# Reading the interface of a minibinder against a signal peptidase

The target is an S26 family signal peptidase from Aeromonas, or possibly one domain of it. The binding site runs along its N-terminal helical stretch and onto neighbouring loops and strands.

Target sequence: MTKQHYLLAGTLCAAAIMSTLPSYLVMPISSSVRPSLLIKLSGVTPKKGDYVTFELHNDKLKGGHAFLTKRVGCVAGDTLENRAGAFFCNGDFMVIALDKDGYGRALSQFIFNGIIPANKAFMVGDNPNSYDSRYWGLTPLDNAVYSFPIF

The starting binder has 66 residues and three helices: MSDDDFLEKFNDGYYEEENKRRTKEFMEKFFIIAVKIVLEYGGGELAKLLVKILASAYRKAVKKLQ

Predicted starting complex, target first:
């Protein structure tokens, strides 16, 4: 193949990427999850350990809602336990809730011990300071979009 | 402090408008790099055609993010 063939093929690939991908990209504002670029893939059922993007409605958020990217920590059918602010999934430690937010305000923990119901998941960030299911509780999985980490 | 700062203090947040802005910046950088490669390795009429193809795709990307 000639240099011109490689250049043409590369250009067409770049053009296809630019014309199709932008609406699927997620660039998280914070470091609550390690990936800085993800791609949303509708039609993929999220599993434990996968990243997902979803809308959270919460009075603490600017405008009453935000789109968040988190990792699925514990899923329907798993046993979720809260032992004094430490959360366990099927007996395995996941995360620990903080007592105060970054402004020194008290945080209420999610209190749940039992089997996670259908279509619900416990969402976790990769950072100890993540605002996630430790505080807001179980998240409906049916409106969460599987998000594949690029980097 | 206002409730509007809540997610910043958790190092959290994904706001749709900020995501669109960051995606535009990423697409712009990607576009500029692609054009530089085409101009460095392309010749004459081929380079003009390939830059035109890239520019068309870039305009589509920006339009999707409005």
């Amino acid at each position: 193949m000639t240099k011109q063939h490689y250049l043409l093929a590369g250009t067409l690939c770049a053009a296809a990427i630019m014309s199709t991908l932008p609406s699927y990209l997620v660039m998280p504002i914070s470091s609550s999850v390690r990936p800085s670029l993800l791609i949303k893939l509708s039609g993929v059922t999220p599993k434990k350990g996968d990243y997902v993007t979803f809308e959270l409605h919460n009075d603490k958020l600017k405008g009453g809602h935000a789109f968040l990217t988190k990792r699925v920590g514990c899923v329907a059918g798993d046993t979720l336990e809260n032992r004094a602010g430490a959360f366990f999934c099927n007996g395995d430690f996941m995360v620990i809730a903080l007592d105060k937010d970054g402004y020194g305000r008290a945080l209420s923990q999610f209190i749940f011990n039992g089997i996670i119901p259908a279509n619900k998941a416990f969402m976790v960030g990769d950072n100890p300071n993540s605002y996630d299911s430790r505080y807001w509780g179980l998240t409906p999985l049916d409106n969460a979009v599987y998000s594949f980490p690029i980097f | 402090m206002s409730d509007d700062d809540f997610l910043e203090k958790f190092n959290d947040g994904y706001y749709e408008e900020e995501n669109k802005r960051r995606t535009k910046e990423f697409m712009e950088k990607f576009f500029i790099i692609a054009v530089k490669i085409v101009l460095e390795y392309g010749g004459g009429e081929l380079a003009k055609l390939l830059v035109k193809i890239l520019a068309s795709a870039y305009r589509k990307a920006v339009k999707k993010l409005q």

Every structure and outcome here comes from computer prediction, with nothing measured in an assay. Each design adds mutations to the parent sequence, meaning the best binder so far.

## Helix 1 and the ends of helix 2

With D5H/E16L, would the binder hold the target more firmly? No, it is predicted to hold about as firmly as before, so the parent stays. Binder D5 loses its contact with target Y103, and position 16 leaves target F67, while binder F6 trades target Y131 for L98, N129 and Y135. Neither acid appears essential.

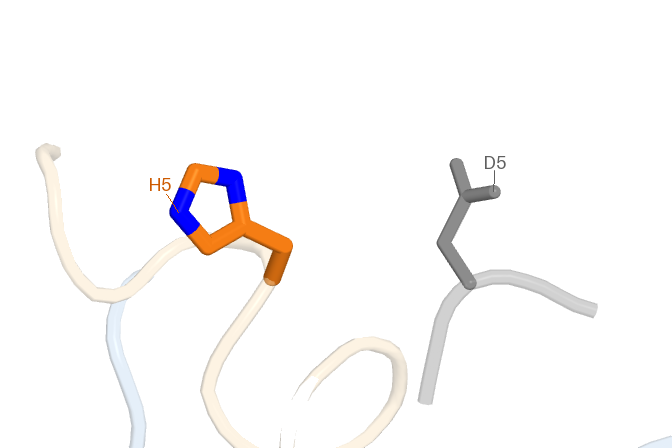
D5H, with the old binder overlaid on the new pose and no target residue near enough to draw; close-ups show old side chains gray, new ones orange and target residues blue. Dashes in these pictures mark polar contacts in a single prediction; the text counts only contacts that most of the models share.

What happens to affinity when Y41W/S56I is introduced? Predicted affinity holds steady, and neither mutation is kept. Like the tyrosine, binder W41 rests against target K3, adding a backbone hydrogen bond there and reaching L7 without evident benefit. Position 56 has no lasting target contact in either form.

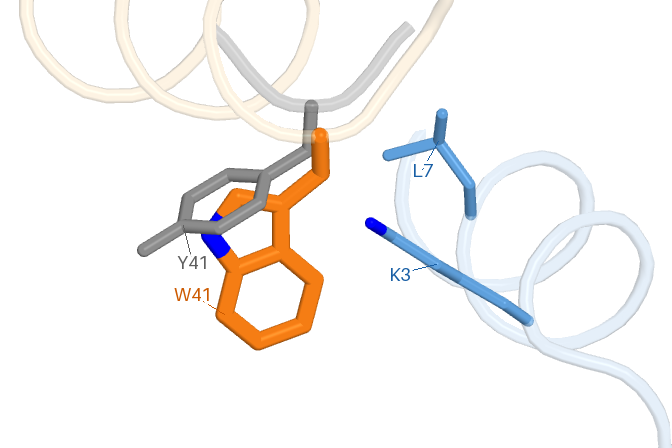
Y41W beside target K3 and L7.

Is D5F/L65F an improvement over the parent sequence? No, it is a predicted step backward, with no reliable placement on the target. In the parent, binder D5 touches target Y103 and binder L65 lies against target P22. Either phenylalanine might be too bulky, but their effects cannot be separated.

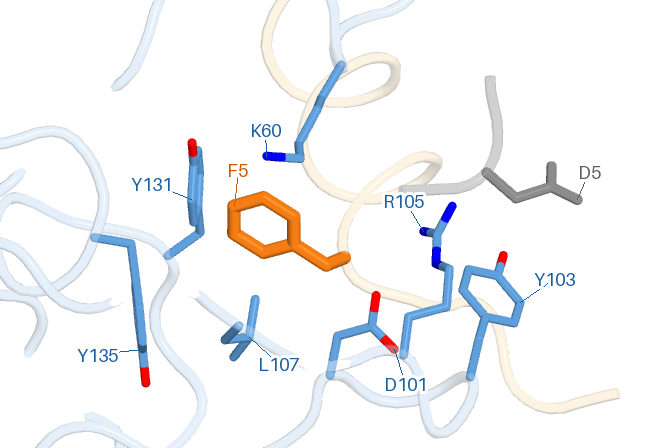
D5F overlaid on the earlier pose, with target residues including D101, Y103, R105 and Y131.

Would G42H give a firmer hold? No, the predicted hold is weaker, and the binding arrangement becomes uncertain. Binder G42, in the turn after helix 2, only grazes target L7. Glycine allows backbone angles that other residues resist, so histidine may disturb the turn.

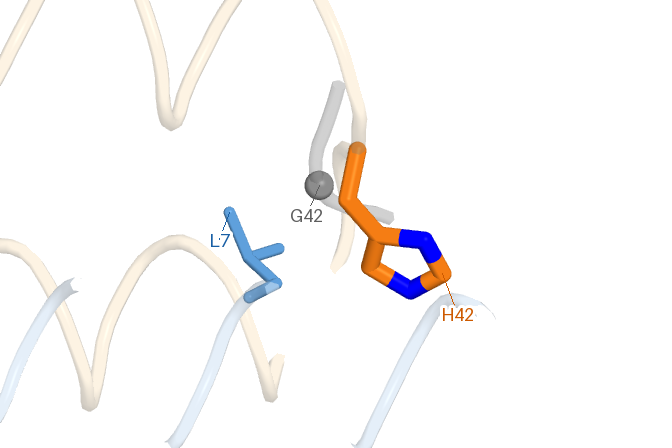
G42H near target L7.

How does affinity respond to L7A/R22Q? It is predicted to fall, and the binder cannot be placed with confidence. In the parent, binder L7 nestles against target L61 and Y131, while binder R22 lies along target M27 and I29 and hydrogen-bonds to the P28 backbone. Both replacements are shorter, so either could leave a gap.

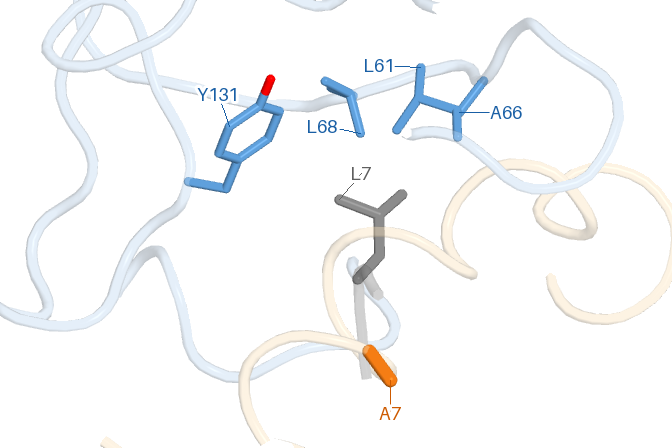
L7A among target L61, A66, L68 and Y131.

## The target's helical stretch and the strand at F67

Does K64Q improve on the parent sequence? Yes, it is a predicted improvement and becomes the new parent. Binder K64, near the end of helix 3, hydrogen-bonds to the backbone of target S19. Glutamine keeps that bond, adds bonds to target S23 and its backbone, and settles against P22. An amide both donates and accepts hydrogen bonds, which plausibly suits these serines better than lysine, a donor only.

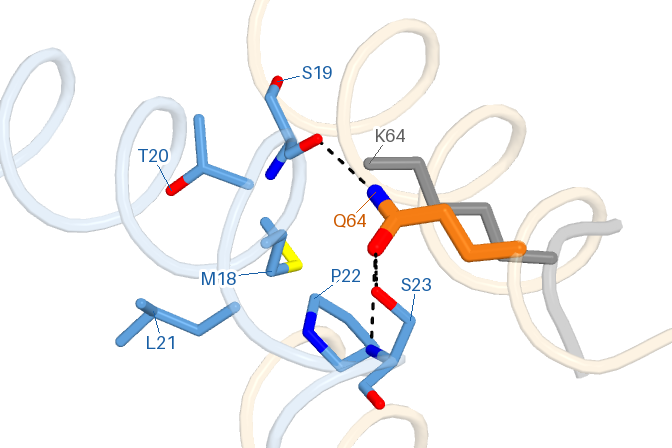
K64Q beside the target stretch from M18 to S23.

With K9I/Y14Q, would the binder grip more firmly? No, the modelled grip is weaker. Binder I9 gains contact with target Y131, but Q14 gives up everything the tyrosine does: packing against target V26, T53 and F67, and a backbone-to-backbone hydrogen bond with F67. Losing the ring probably unseats this part of the binder's first loop.

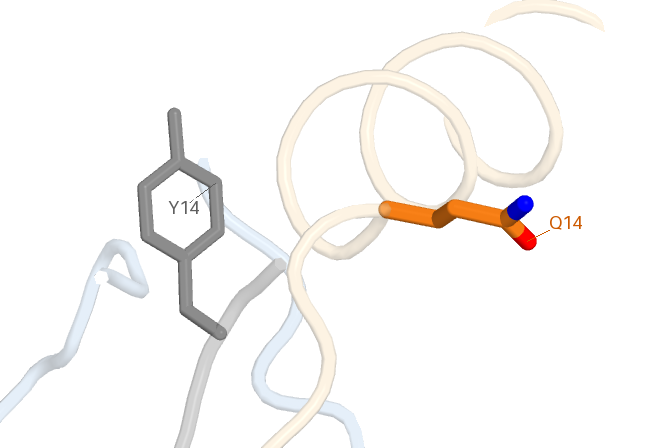
Y14Q, with the old binder overlaid on the new pose and no target residue near enough to draw.

What does N19F/Y41W do to affinity? Predicted affinity falls sharply. Binder N19, in helix 2, hydrogen-bonds to the backbone of target L25 and M27. Phenylalanine touches both, plus V26, but cannot make those bonds, and binder Q64 also loses part of its hold. W41 again meets target K3 and L7. Since Y41W was tolerated earlier, N19F is the likelier cause.

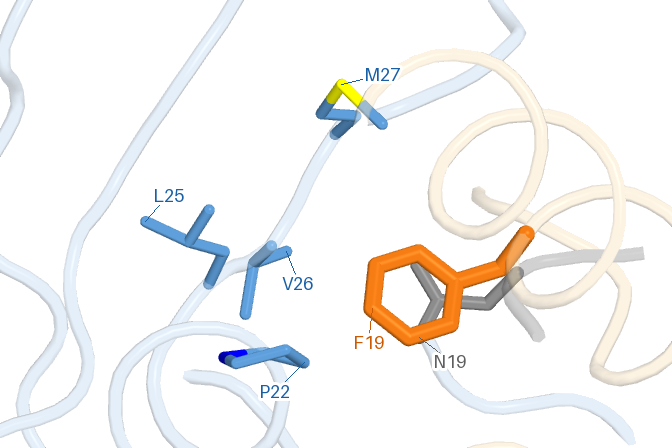
N19F beside target P22, L25, V26 and M27.

Is S2T/F30Y better than the parent sequence? No, it is predicted to be worse. Binder T2 merely brushes the target, where serine has no steady contact. Binder Y30 keeps target A14 and M18 but loses I17, and binder L54 loses target M18. The added hydroxyl may fit poorly on this nonpolar surface, though neither mutation is tested alone.

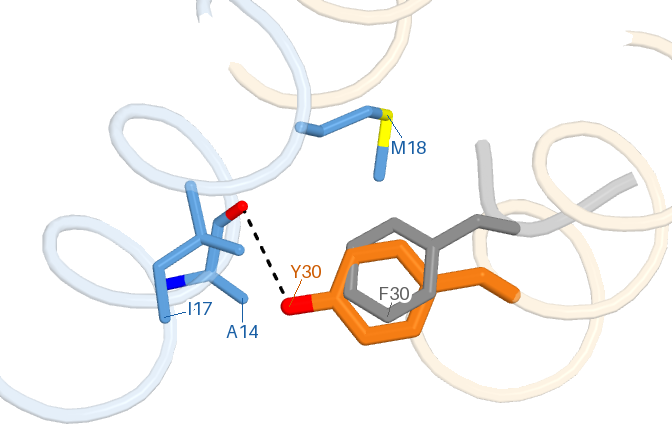
F30Y against target A14, I17 and M18.

Would L46E/L54I tighten the hold? No, it is predicted to loosen it. In helix 3, binder E46 still meets target Q4, and binder I54 still meets target T11 and M18. Binder Q64 loses its bond to the target S23 backbone, but the contacts at the mutated positions do not explain the decline.

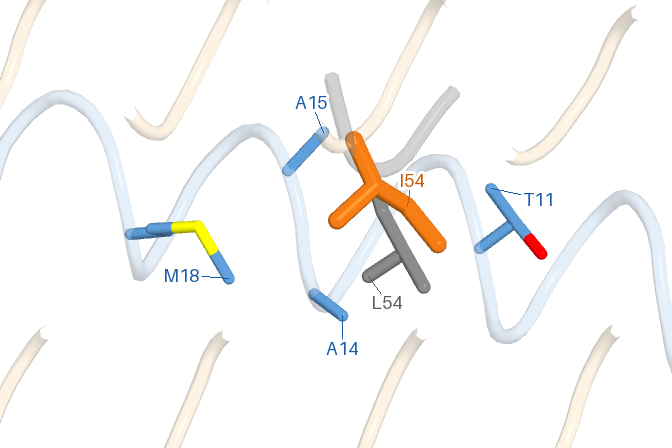
L54I facing target T11, A14, A15 and M18.

## The surroundings of target K70, M18 and P22

What happens to affinity with D12E/E16D? The prediction holds steady, leaving the parent in place. Binder E12 keeps a backbone hydrogen bond to target S30 but loses aspartate's salt bridge with target K70. Binder position 16 still touches target F67. That salt bridge therefore seems dispensable here.

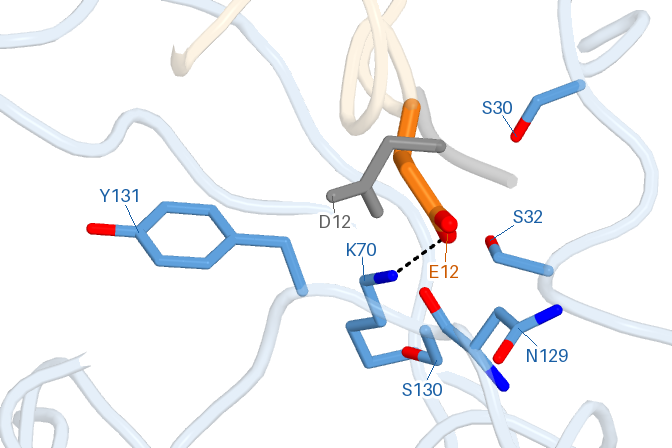
D12E among target residues including S30, S32, K70 and Y131.

Is T23V/F30A an improvement? No, it is predicted to be on par and is set aside. Binder V23 retains threonine's contacts with target P22 and L25 and adds M27, while A30 loses the ring's contacts with target A14, I17 and M18. A gain may offset a loss, or both may matter little.

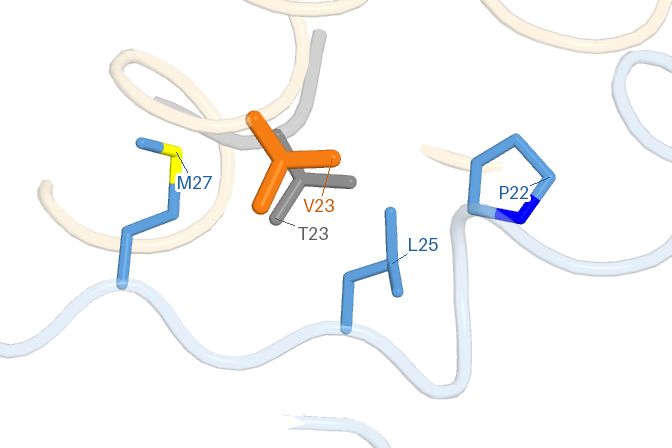
T23V beside target P22, L25 and M27.

With S2E/A61Y, would the binder hold on more firmly? No, far less firmly in the prediction, which finds no dependable arrangement. In the parent, binder S2 has no steady contact, whereas binder A61 in helix 3 sits against target M18. Crowding by tyrosine is a plausible explanation.

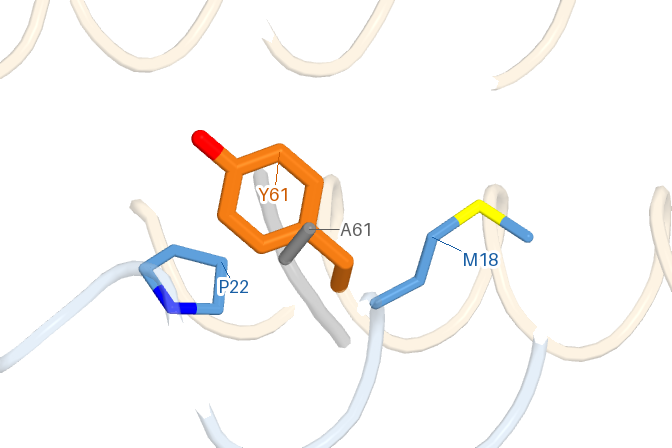
A61Y near target M18 and P22.

How does D12S affect affinity? Predicted affinity drops steeply, and the placement becomes unreliable. This single mutation removes the loop carboxylate that pairs with target K70. Because glutamate is tolerated without that bridge, the requirement may be a negative charge in this polar region, or more reach than serine offers.

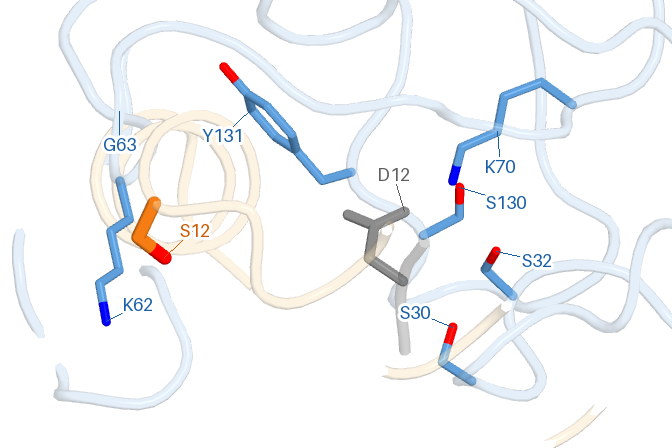
D12S overlaid on the earlier pose, with target residues including S30, S32, K70 and Y131.

Does E8P/A61E improve on the parent sequence? No, it is a large predicted step backward, with no trustworthy complex. Binder E8 only skims target Y103, but proline could disrupt helix 1. Glutamate at binder position 61 would bring bulk and charge against target M18. Either could be responsible, although both larger residues tried at 61 accompany heavy losses.

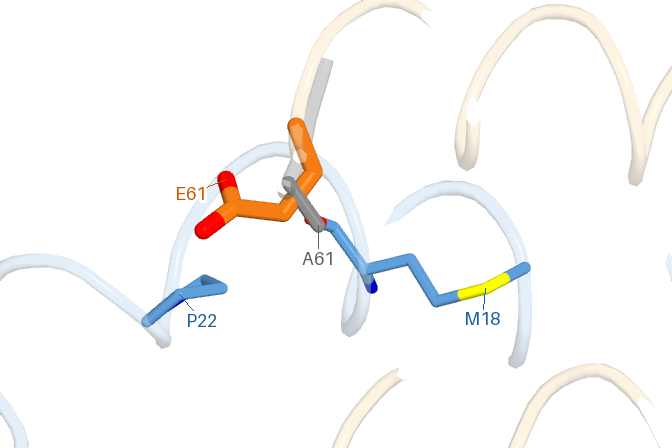
A61E near target M18 and P22.

## Helix 2 and its flanking loops

Would T23V/G43D make the hold firmer? Yes, it is predicted to, and both mutations enter the parent sequence. Binder V23 again adds target M27 to P22 and L25, a nonpolar patch that should suit a methyl in place of threonine's hydroxyl. Binder D43 makes a backbone hydrogen bond to target Q4, where glycine has no steady contact. Elsewhere, binder F26 reaches target F151. Neither mutation can claim the gain alone.

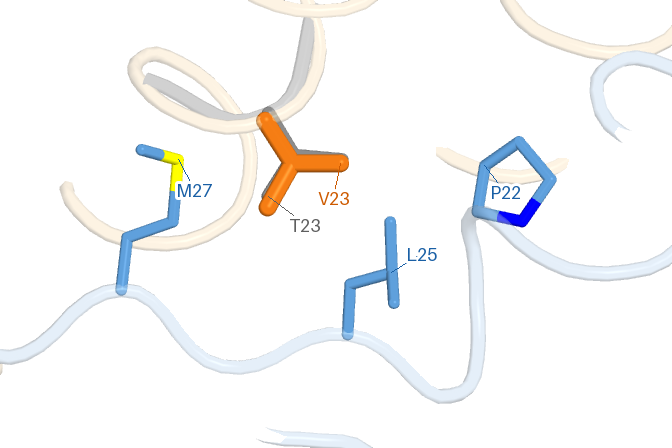
T23V with target P22, L25 and M27.

What happens to affinity when N11G is introduced? Predicted affinity falls. Binder N11 only lightly touches the target around S30 and N129, and glycine just brushes K62. Yet the binder shifts: its F10 leaves target Y131, and its Y14 stops packing against target V26 and F67. Glycine may make the loop too flexible to position these rings.

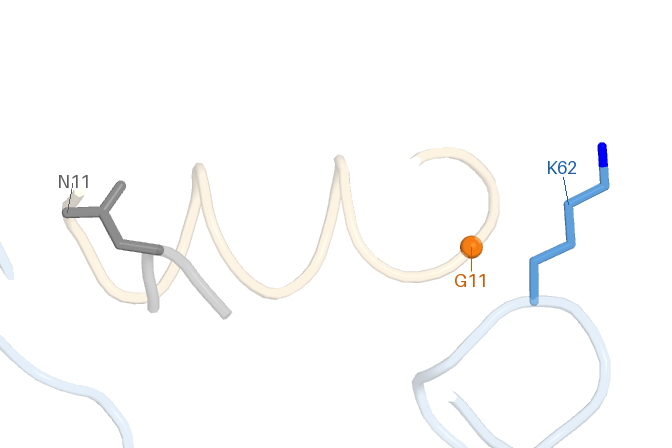
N11G near target K62, with the old binder overlaid on the new pose.

Is V23F/L54V an improvement over the parent sequence? No, it is predicted to be far worse, with no convincing placement. Phenylalanine may overfill binder V23's space among target P22, L25 and M27, while valine at 54 may fall short of target T11 and M18. Their contributions remain unresolved.

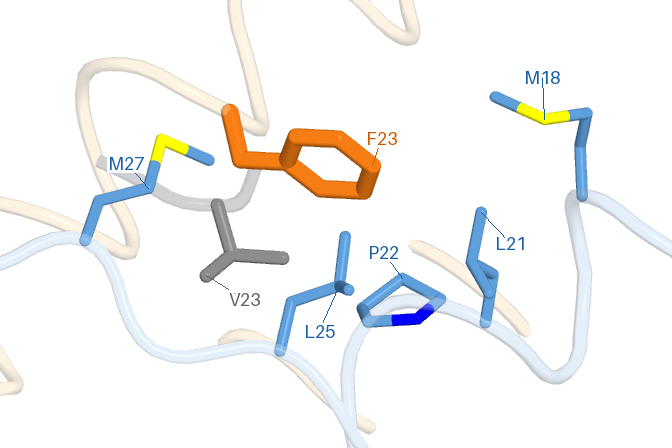
V23F among target M18, L21, P22, L25 and M27.

With K9I/Y14F, would the binder hold the target more firmly? Yes, more firmly in the prediction, and both mutations are kept. Binder position 9 moves from target Y103 to D101. Binder F14 keeps target V26, I29 and F67, including the backbone bond, and exchanges T53 for nonpolar L68. Binder D12 gains a hydrogen bond to target S30. K9I also appears in the weaker Y14Q design, suggesting that the ring matters, though not which mutation supplies this gain.

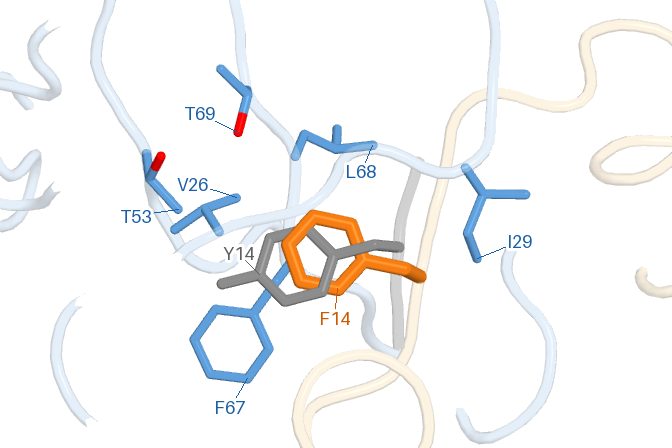
Y14F among target V26, I29, T53, F67, L68 and T69.

## The whole interface

The best design carries K9I/Y14F/T23V/G43D/K64Q. It is predicted to bind far better than the start, with a confidently modelled interface.

Final sequence: MSDDDFLEIFNDGFYEEENKRRVKEFMEKFFIIAVKIVLEYGDGELAKLLVKILASAYRKAVKQLQ

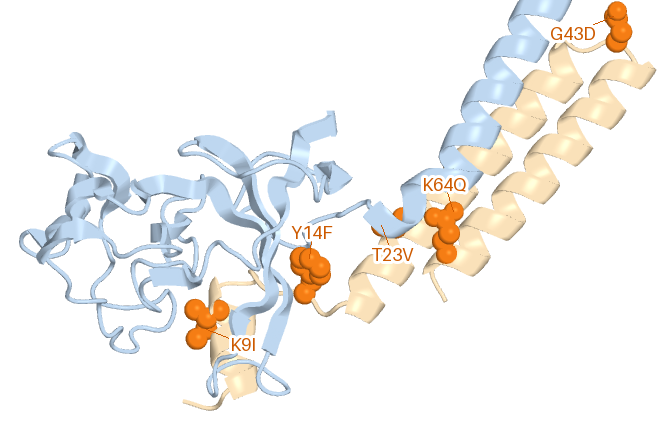
The final complex, with the target pale blue, the binder pale orange and side chains that differ from the start as orange spheres.

The predictions favor a binder whose first loop offers an acid at 12, near target S30 and K70, and an aromatic ring at 14, against target V26, I29 and F67. They favor amides at binder 19 and 64, bonding to target L25 and M27 and to target S19 and S23 respectively. Nonpolar side chains cover the surface between: a compact valine at binder 23 against target P22, and leucine at 54 and alanine at 61 against target M18.

The clearest changes to avoid in the binder are serine at 12, glycine at 11 and histidine in place of G42. Paired mutations also argue, less directly, against bulk at 23 or 61, shortening L7 or R22, removing the ring at 14, and trading the hydrogen bonds of N19 for hydrophobic contact.